The target was an SRPBCC family protein, with the sequence: MQVAENFVTSAEPAIVWKVLADVERWHEWTPTVLEIKPLGNSGMVVGARYRVVQPRLRPAVYQVTECVPDRRFTWVQRFPGAAMVADHRITQREASTEVELSFSSSGLLGNIVGKVFSRLITNYVRTEARSLKHRCESGI

The starting design was a 70-residue minibinder: LSIEEIKAMLEYFKDMKKWAEKSLENGDFDFFDGITSEEARKETEEEIKKIKKIIKALKKLLKKEEKKEQ

The predicted pose of the binder on its target:
Amino acid sequence: MQVAENFVTSAEPAIVWKVLADVERWHEWTPTVLEIKPLGNSGMVVGARYRVVQPRLRPAVYQVTECVPDRRFTWVQRFPGAAMVADHRITQREASTEVELSFSSSGLLGNIVGKVFSRLITNYVRTEARSLKHRCESGI
Amino acid sequence: LSIEEIKAMLEYFKDMKKWAEKSLENGDFDFFDGITSEEARKETEEEIKKIKKIIKALKKLLKKEEKKEQ
């Protein structure tokens, strides 16, 4: 299962990155997040782990597997038989910034979760994308 | 499908069911874009029904796999 949402904004990549990378403040701008807390040292670096609490879902631990400042970060929740990957990409265009938020689930458990929760996951990714755009454009 | 994987899946879905049921009890349905609170509640109820069926199937599968290893 894979879901992606894209938007275009006048906000600069560095502004979008500042909002995205400050994961502990996501609860301020997206209703899909109740709380995000680090399980060790804070910061957006490869290997950082975060406990993510969302409405209607069990709390999850995500670990950062890729981080390129101003451009992207990826974090992954892993289980025996599953990987759930959330990717956040920022691409500079001529006069604007393109942003993509995506979620994928794989493995037997990941495929079942995607099948049961496809509507919820699609709604969450869409809501996060719209909220991110609003946050980035409201702080200009 | 290993016994360890079946047990991990059972724990995951039992926990997911618990959190979905908490949402029903608390009425946590007022903040989703493009869907009404009533629709969100119905979706959660359908998800719980599916999770219950999955748990039942996994318990049966676990018993079968445990017999094979005797």

The site on the target combined a hydrophobic patch (F79, P80 and helical residues from L108 to F117) with two positively charged regions: a loop carrying R56 and R58, and a helical stretch from R119 to R130. Binder helix 1 lay across the patch and the arginine loop, helix 2 reached target R56, V116, F117 and R119, and the connecting loop met target N123, Y124 and R130. All structures and binding effects here were computed, so experiments might show something different.

Each step made substitutions in the template, the best binder so far.

## Step 1: F32Y, E43M, E47P

Binder F32 rested on target P55, R56 and Y124. Binder E43 formed salt bridges with target R56 and R119, while E47 paired with R56 and touched V116 and F117. Replacing all three was predicted to be neutral, and the template stayed. Y32 moved to target T127 and R130, M43 met N123, and P47 kept F117. New packing may have offset the lost salt bridges.

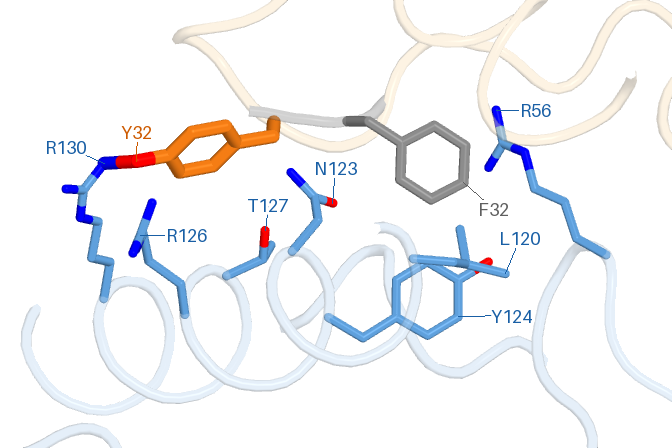
F32Y near target R56, Y124, T127 and R130, with the old side chain gray, the new one orange and target residues blue. In every panel, a dashed line is a polar contact in that particular model; the text counts only contacts that most of the models share.

## Step 2: E5Q, Y12I, W19D

Binder E5 grazed target P80, Y12 sat among target R58, F79, L109 and V113, and W19 covered target L57 to P59. Predicted affinity fell sharply. I12 retained only target R58, D19 hardly reached the loop, and Q5 had no lasting contact. Losing two broad aromatic surfaces was the likely cost.

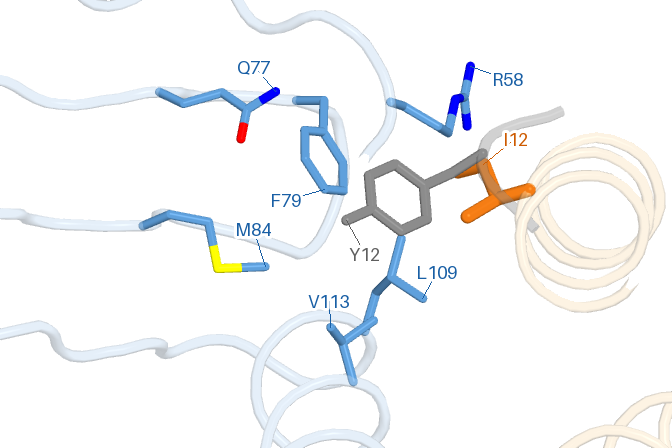
Y12I beside target R58, F79, L109 and V113.

## Step 3: D15E, E43R

Both binder acids formed salt bridges, D15 with target R58 and E43 with target R56 and R119. The variant ranked lower. E15 touched R58 without pairing with it, and R43 put positive charge beside R119, suggesting that repulsion compounded the lost attraction.

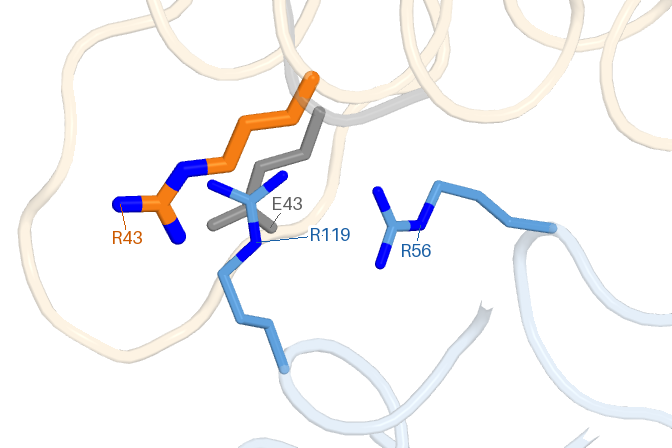
E43R with target R56 and R119.

## Step 4: Y12F, F32Y, E43K

Binder Y12 spanned target R58 and the hydrophobic patch, while F32 and E43 both contacted target R56. The combination was predicted to be strongly deleterious. F12 kept most of its neighbours but exchanged target L109 for M84, Y32 hydrogen-bonded to target R56, and K43 approached target R119. Like charges again offered a possible reason, though the missing hydroxyl at position 12 could also have mattered.

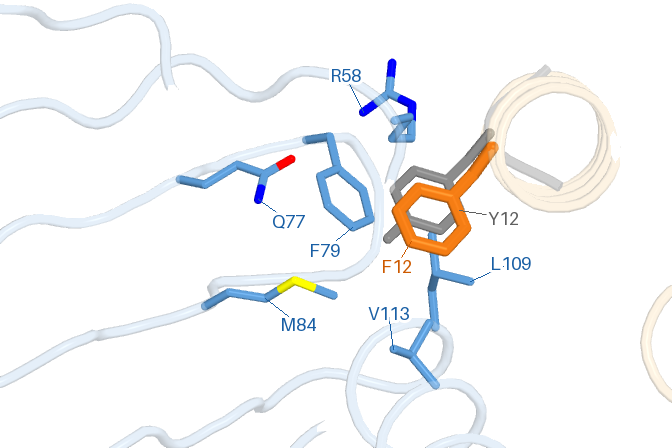
Y12F among target R58, F79, M84, L109 and V113.

## Step 5: F13Y, F29L, D33E

Binder F13 lay against target L109, I112 and V113, and F29 against R56. Binder D33 made a backbone hydrogen bond to target N123 and a salt bridge with R130. Predicted binding was greatly reduced. L29 still met target R56, but Y13 lost I112 and E33 had no stable partner. A hydroxyl in greasy surroundings and a loosened loop may both have contributed.

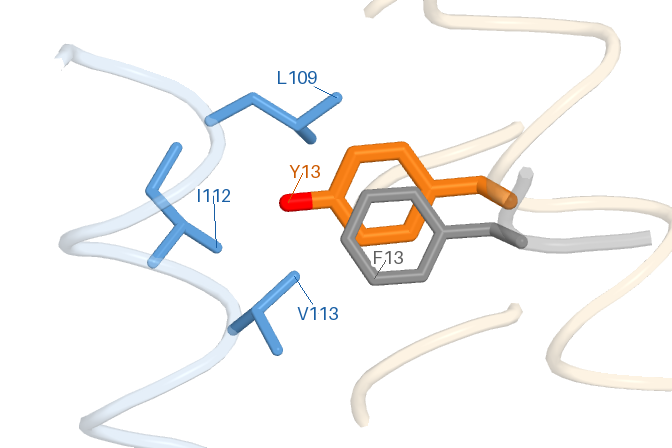
F13Y against target L109, I112 and V113.

## Step 6: F32I, T44W

Binder F32 contacted target P55, R56 and Y124, and T44 hydrogen-bonded to that same arginine. This pair ranked far lower. I32 only brushed target N123, W44 leaned on R56, and binder E43 lost its salt bridge there. The bulky indole possibly disturbed the arginine's polar partners just as packing at position 32 was lost.

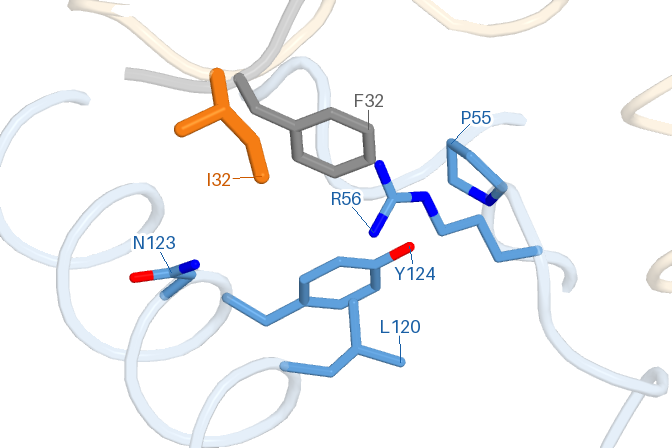
F32I near target P55, R56, N123 and Y124.

## Step 7: A20S, F32L

Binder A20 scarcely reached target R56, which F32 touched along with P55 and Y124. The substitutions were predicted to be beneficial, and both entered the template. S20 hydrogen-bonded to the backbone of target R56, and L32 settled against target N123 and Y124. Either the small added hydroxyl or the repositioned packing could explain the gain.

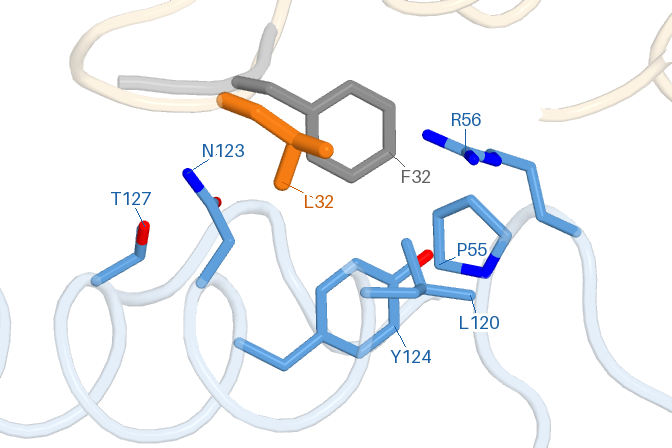
F32L with target P55, R56, N123 and Y124.

## Step 8: E47D, K50P

Binder E47 paired with target R56 and touched V116 and F117, while K50 also lay on V116. Predicted affinity fell. The shorter D47 only skimmed target R119 and L120, and P50 made no steady contact. Proline may have distorted helix 2, although one at position 47 had been tolerated in step 1, where contact with target F117 survived.

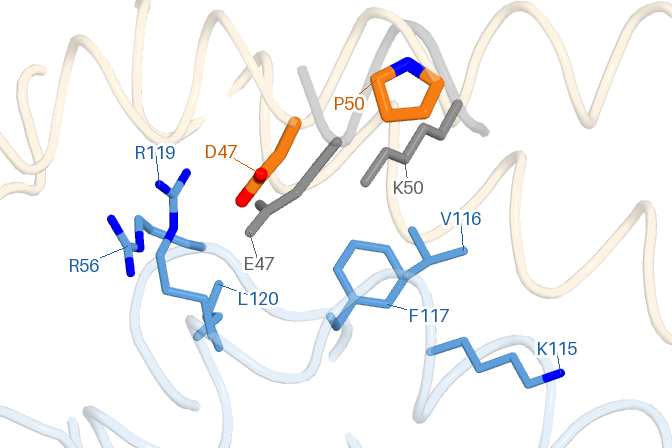
E47D and K50P near target R56, V116, F117 and R119.

## Step 9: M16F

Binder M16 fitted between target L57, R58 and F117. This single substitution was expected to hurt. F16 kept those partners, but binder W19 lost target L57 and binder S20 lost its hydrogen bond. The rigid ring probably displaced neighbours that flexible methionine had accommodated.

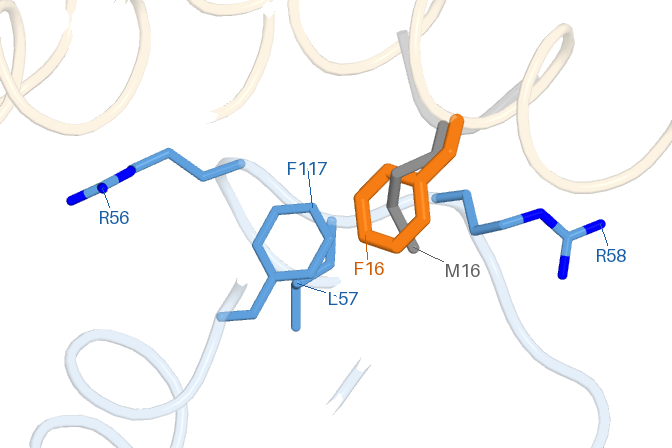
M16F among target R56, L57, R58 and F117.

## Step 10: L1F, Y12W, D33N

Binder L1 touched target L108, Y12 sat on the hydrophobic patch, and D33 engaged target N123 and R130. The design ranked lower. F1 kept target L108, W12 lost L109, and uncharged N33 kept the backbone bond but not the salt bridge. Binder S20 also lost its hydrogen bond, leaving several plausible causes.

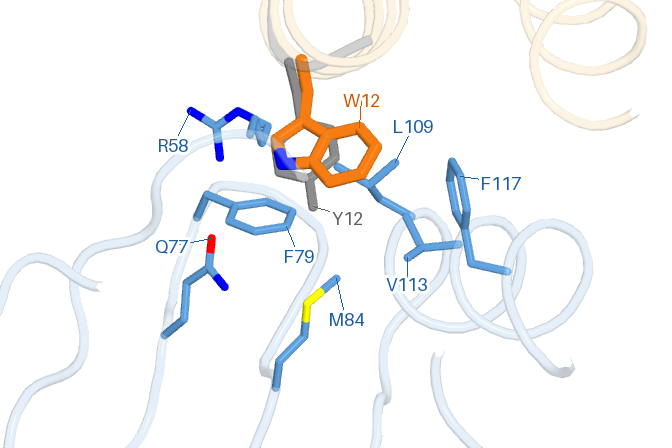
Y12W beside target R58, F79, L109 and V113.

## Step 11: T44D, I54M

Binder T44 hydrogen-bonded to target R56, and I54 rested on target I112. Predicted binding was much reduced, even though D44 gained a salt bridge with R56. M54 nearly lost I112, and binder F13 and E47 lost target V113 and V116, respectively. Poorer hydrophobic packing may have outweighed the new charge pair.

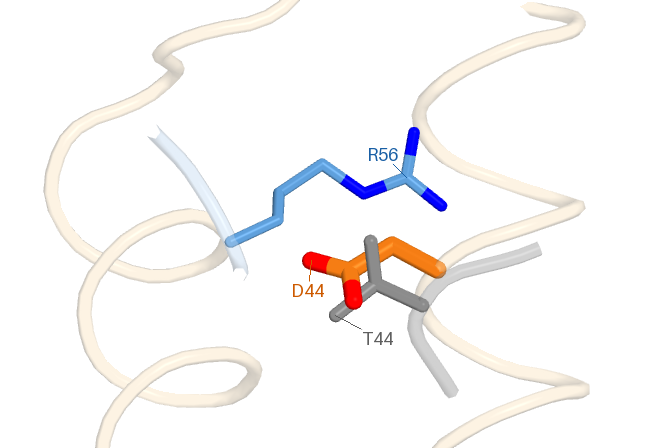
T44D next to target R56.

## Step 12: E5L

Binder E5 made only glancing contact with target P80. Predicted affinity rose, and the substitution was carried forward. L5 packed against P80, presumably because a nonpolar side chain suited the proline ring better than a carboxylate did.

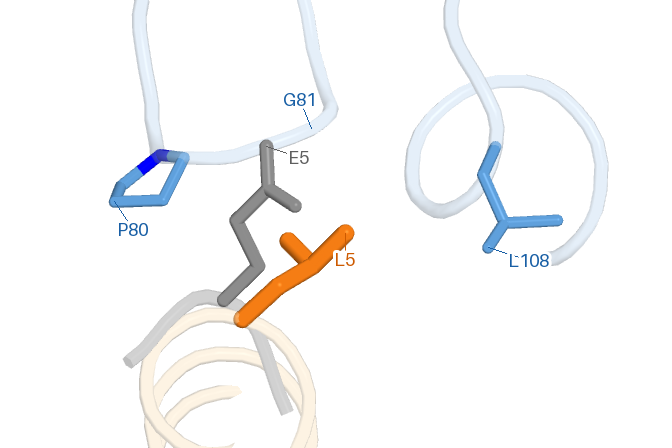
E5L near target P80, G81 and L108.

## Step 13: Y12M, E46I, I51R

Binder Y12 contacted target R58 and the patch, E46 had no consistent partner, and I51 touched target F117. The set was predicted to be severely deleterious. The binder could not be placed reliably, so no contacts explained the result. Removing a ring and adding charge to the hydrophobic face were reasonable suspects.

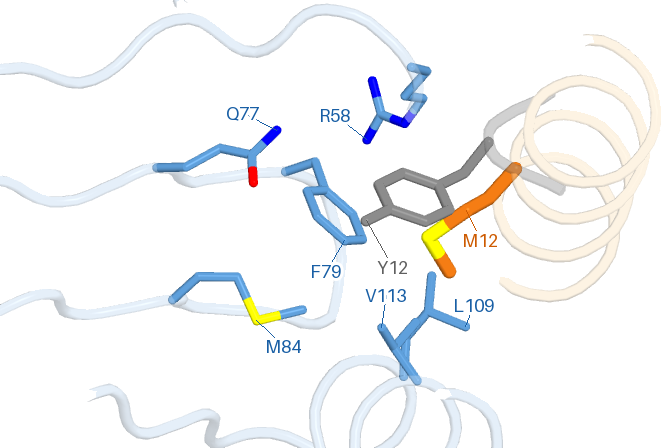
Y12M with target R58, F79, L109 and V113.

## Step 14: A8Y, W19R, D33Y

Binder A8 touched target P80, W19 covered target L57 to P59, and the backbone of D33 bonded to target N123. The trio was expected to help and joined the template. Y8 reached target F79, P80 and L109. R19 lay along target R56 to R58 and hydrogen-bonded to the L57 backbone. Y33 rested against target R126, T127 and R130, with backbone hydrogen bonds to the first two. Wider packing and new hydrogen bonds probably contributed, but no substitution was tested alone.

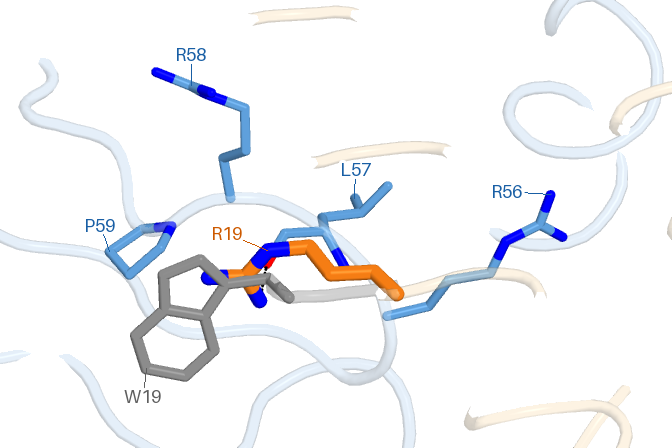
W19R along target R56, L57, R58 and P59.

## Step 15: Y33R, E43M

Binder Y33 contacted target R126, T127 and R130, while E43 now touched target R119 and hydrogen-bonded to N123. Predicted binding was essentially unchanged, so the template was retained. R33 met target P31 and T127 and made a backbone bond to N123, and M43 lay on target R119 and L120. One set of contacts apparently replaced another.

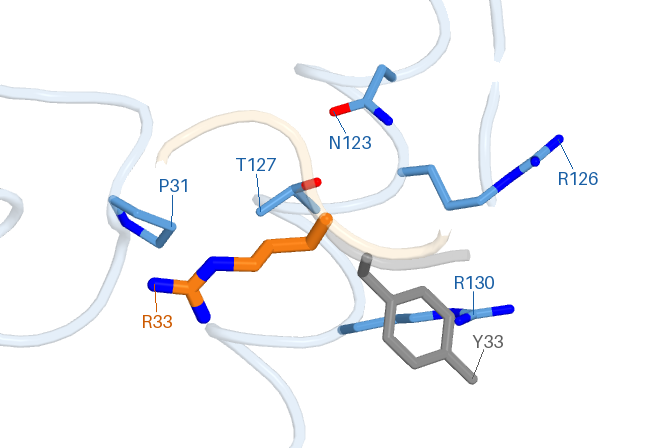
Y33R near target P31, N123, T127 and R130.

## Step 16: Y33W

Binder Y33, against target R126, T127 and R130, was now replaced alone. The change was predicted to be neutral and was not adopted. W33 preserved both backbone hydrogen bonds and the packing on target T127 and R130, so the larger ring seemed to add little.

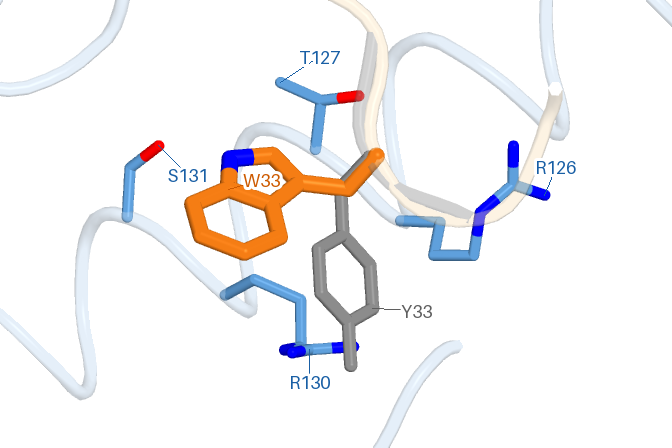
Y33W beside target R126, T127, R130 and S131.

## What the predictions favored

The best design came from step 14 and carried E5L, A8Y, W19R, A20S, F32L and D33Y: LSIELIKYMLEYFKDMKKRSEKSLENGDFDFLYGITSEEARKETEEEIKKIKKIIKALKKLLKKEEKKEQ

It ranked far higher than the start, with a confidently modelled interface.

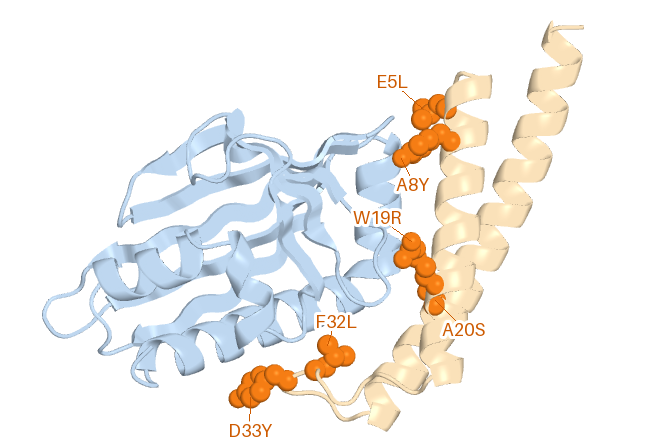
The final complex, with the target pale blue, the binder pale orange and side chains differing from the start as orange spheres.

The predictions favored broad nonpolar coverage of the target's hydrophobic patch, supplied by binder L5, Y8, M9, Y12, F13, M16 and I51. Single substitutions supported leucine over glutamate at 5 and methionine over phenylalanine at 16. Every replacement of Y12 ranked lower, though always alongside other changes.

Around target R56 to R58, the favored binder offered acids at 15 and 47 and hydrogen-bonding side chains at 19, 20 and 44. In the binder loop, leucine at 32 and tyrosine at 33 packed against the target helix, with tryptophan at 33 doing about as well, as did arginine when paired with E43M.

The predictions argued against positive charge at binder position 43, beside target R119, and against a ring at 16. Combinations that replaced T44 or pulled helix 2 away from target I112 and V116 also fared poorly, even when they added a salt bridge.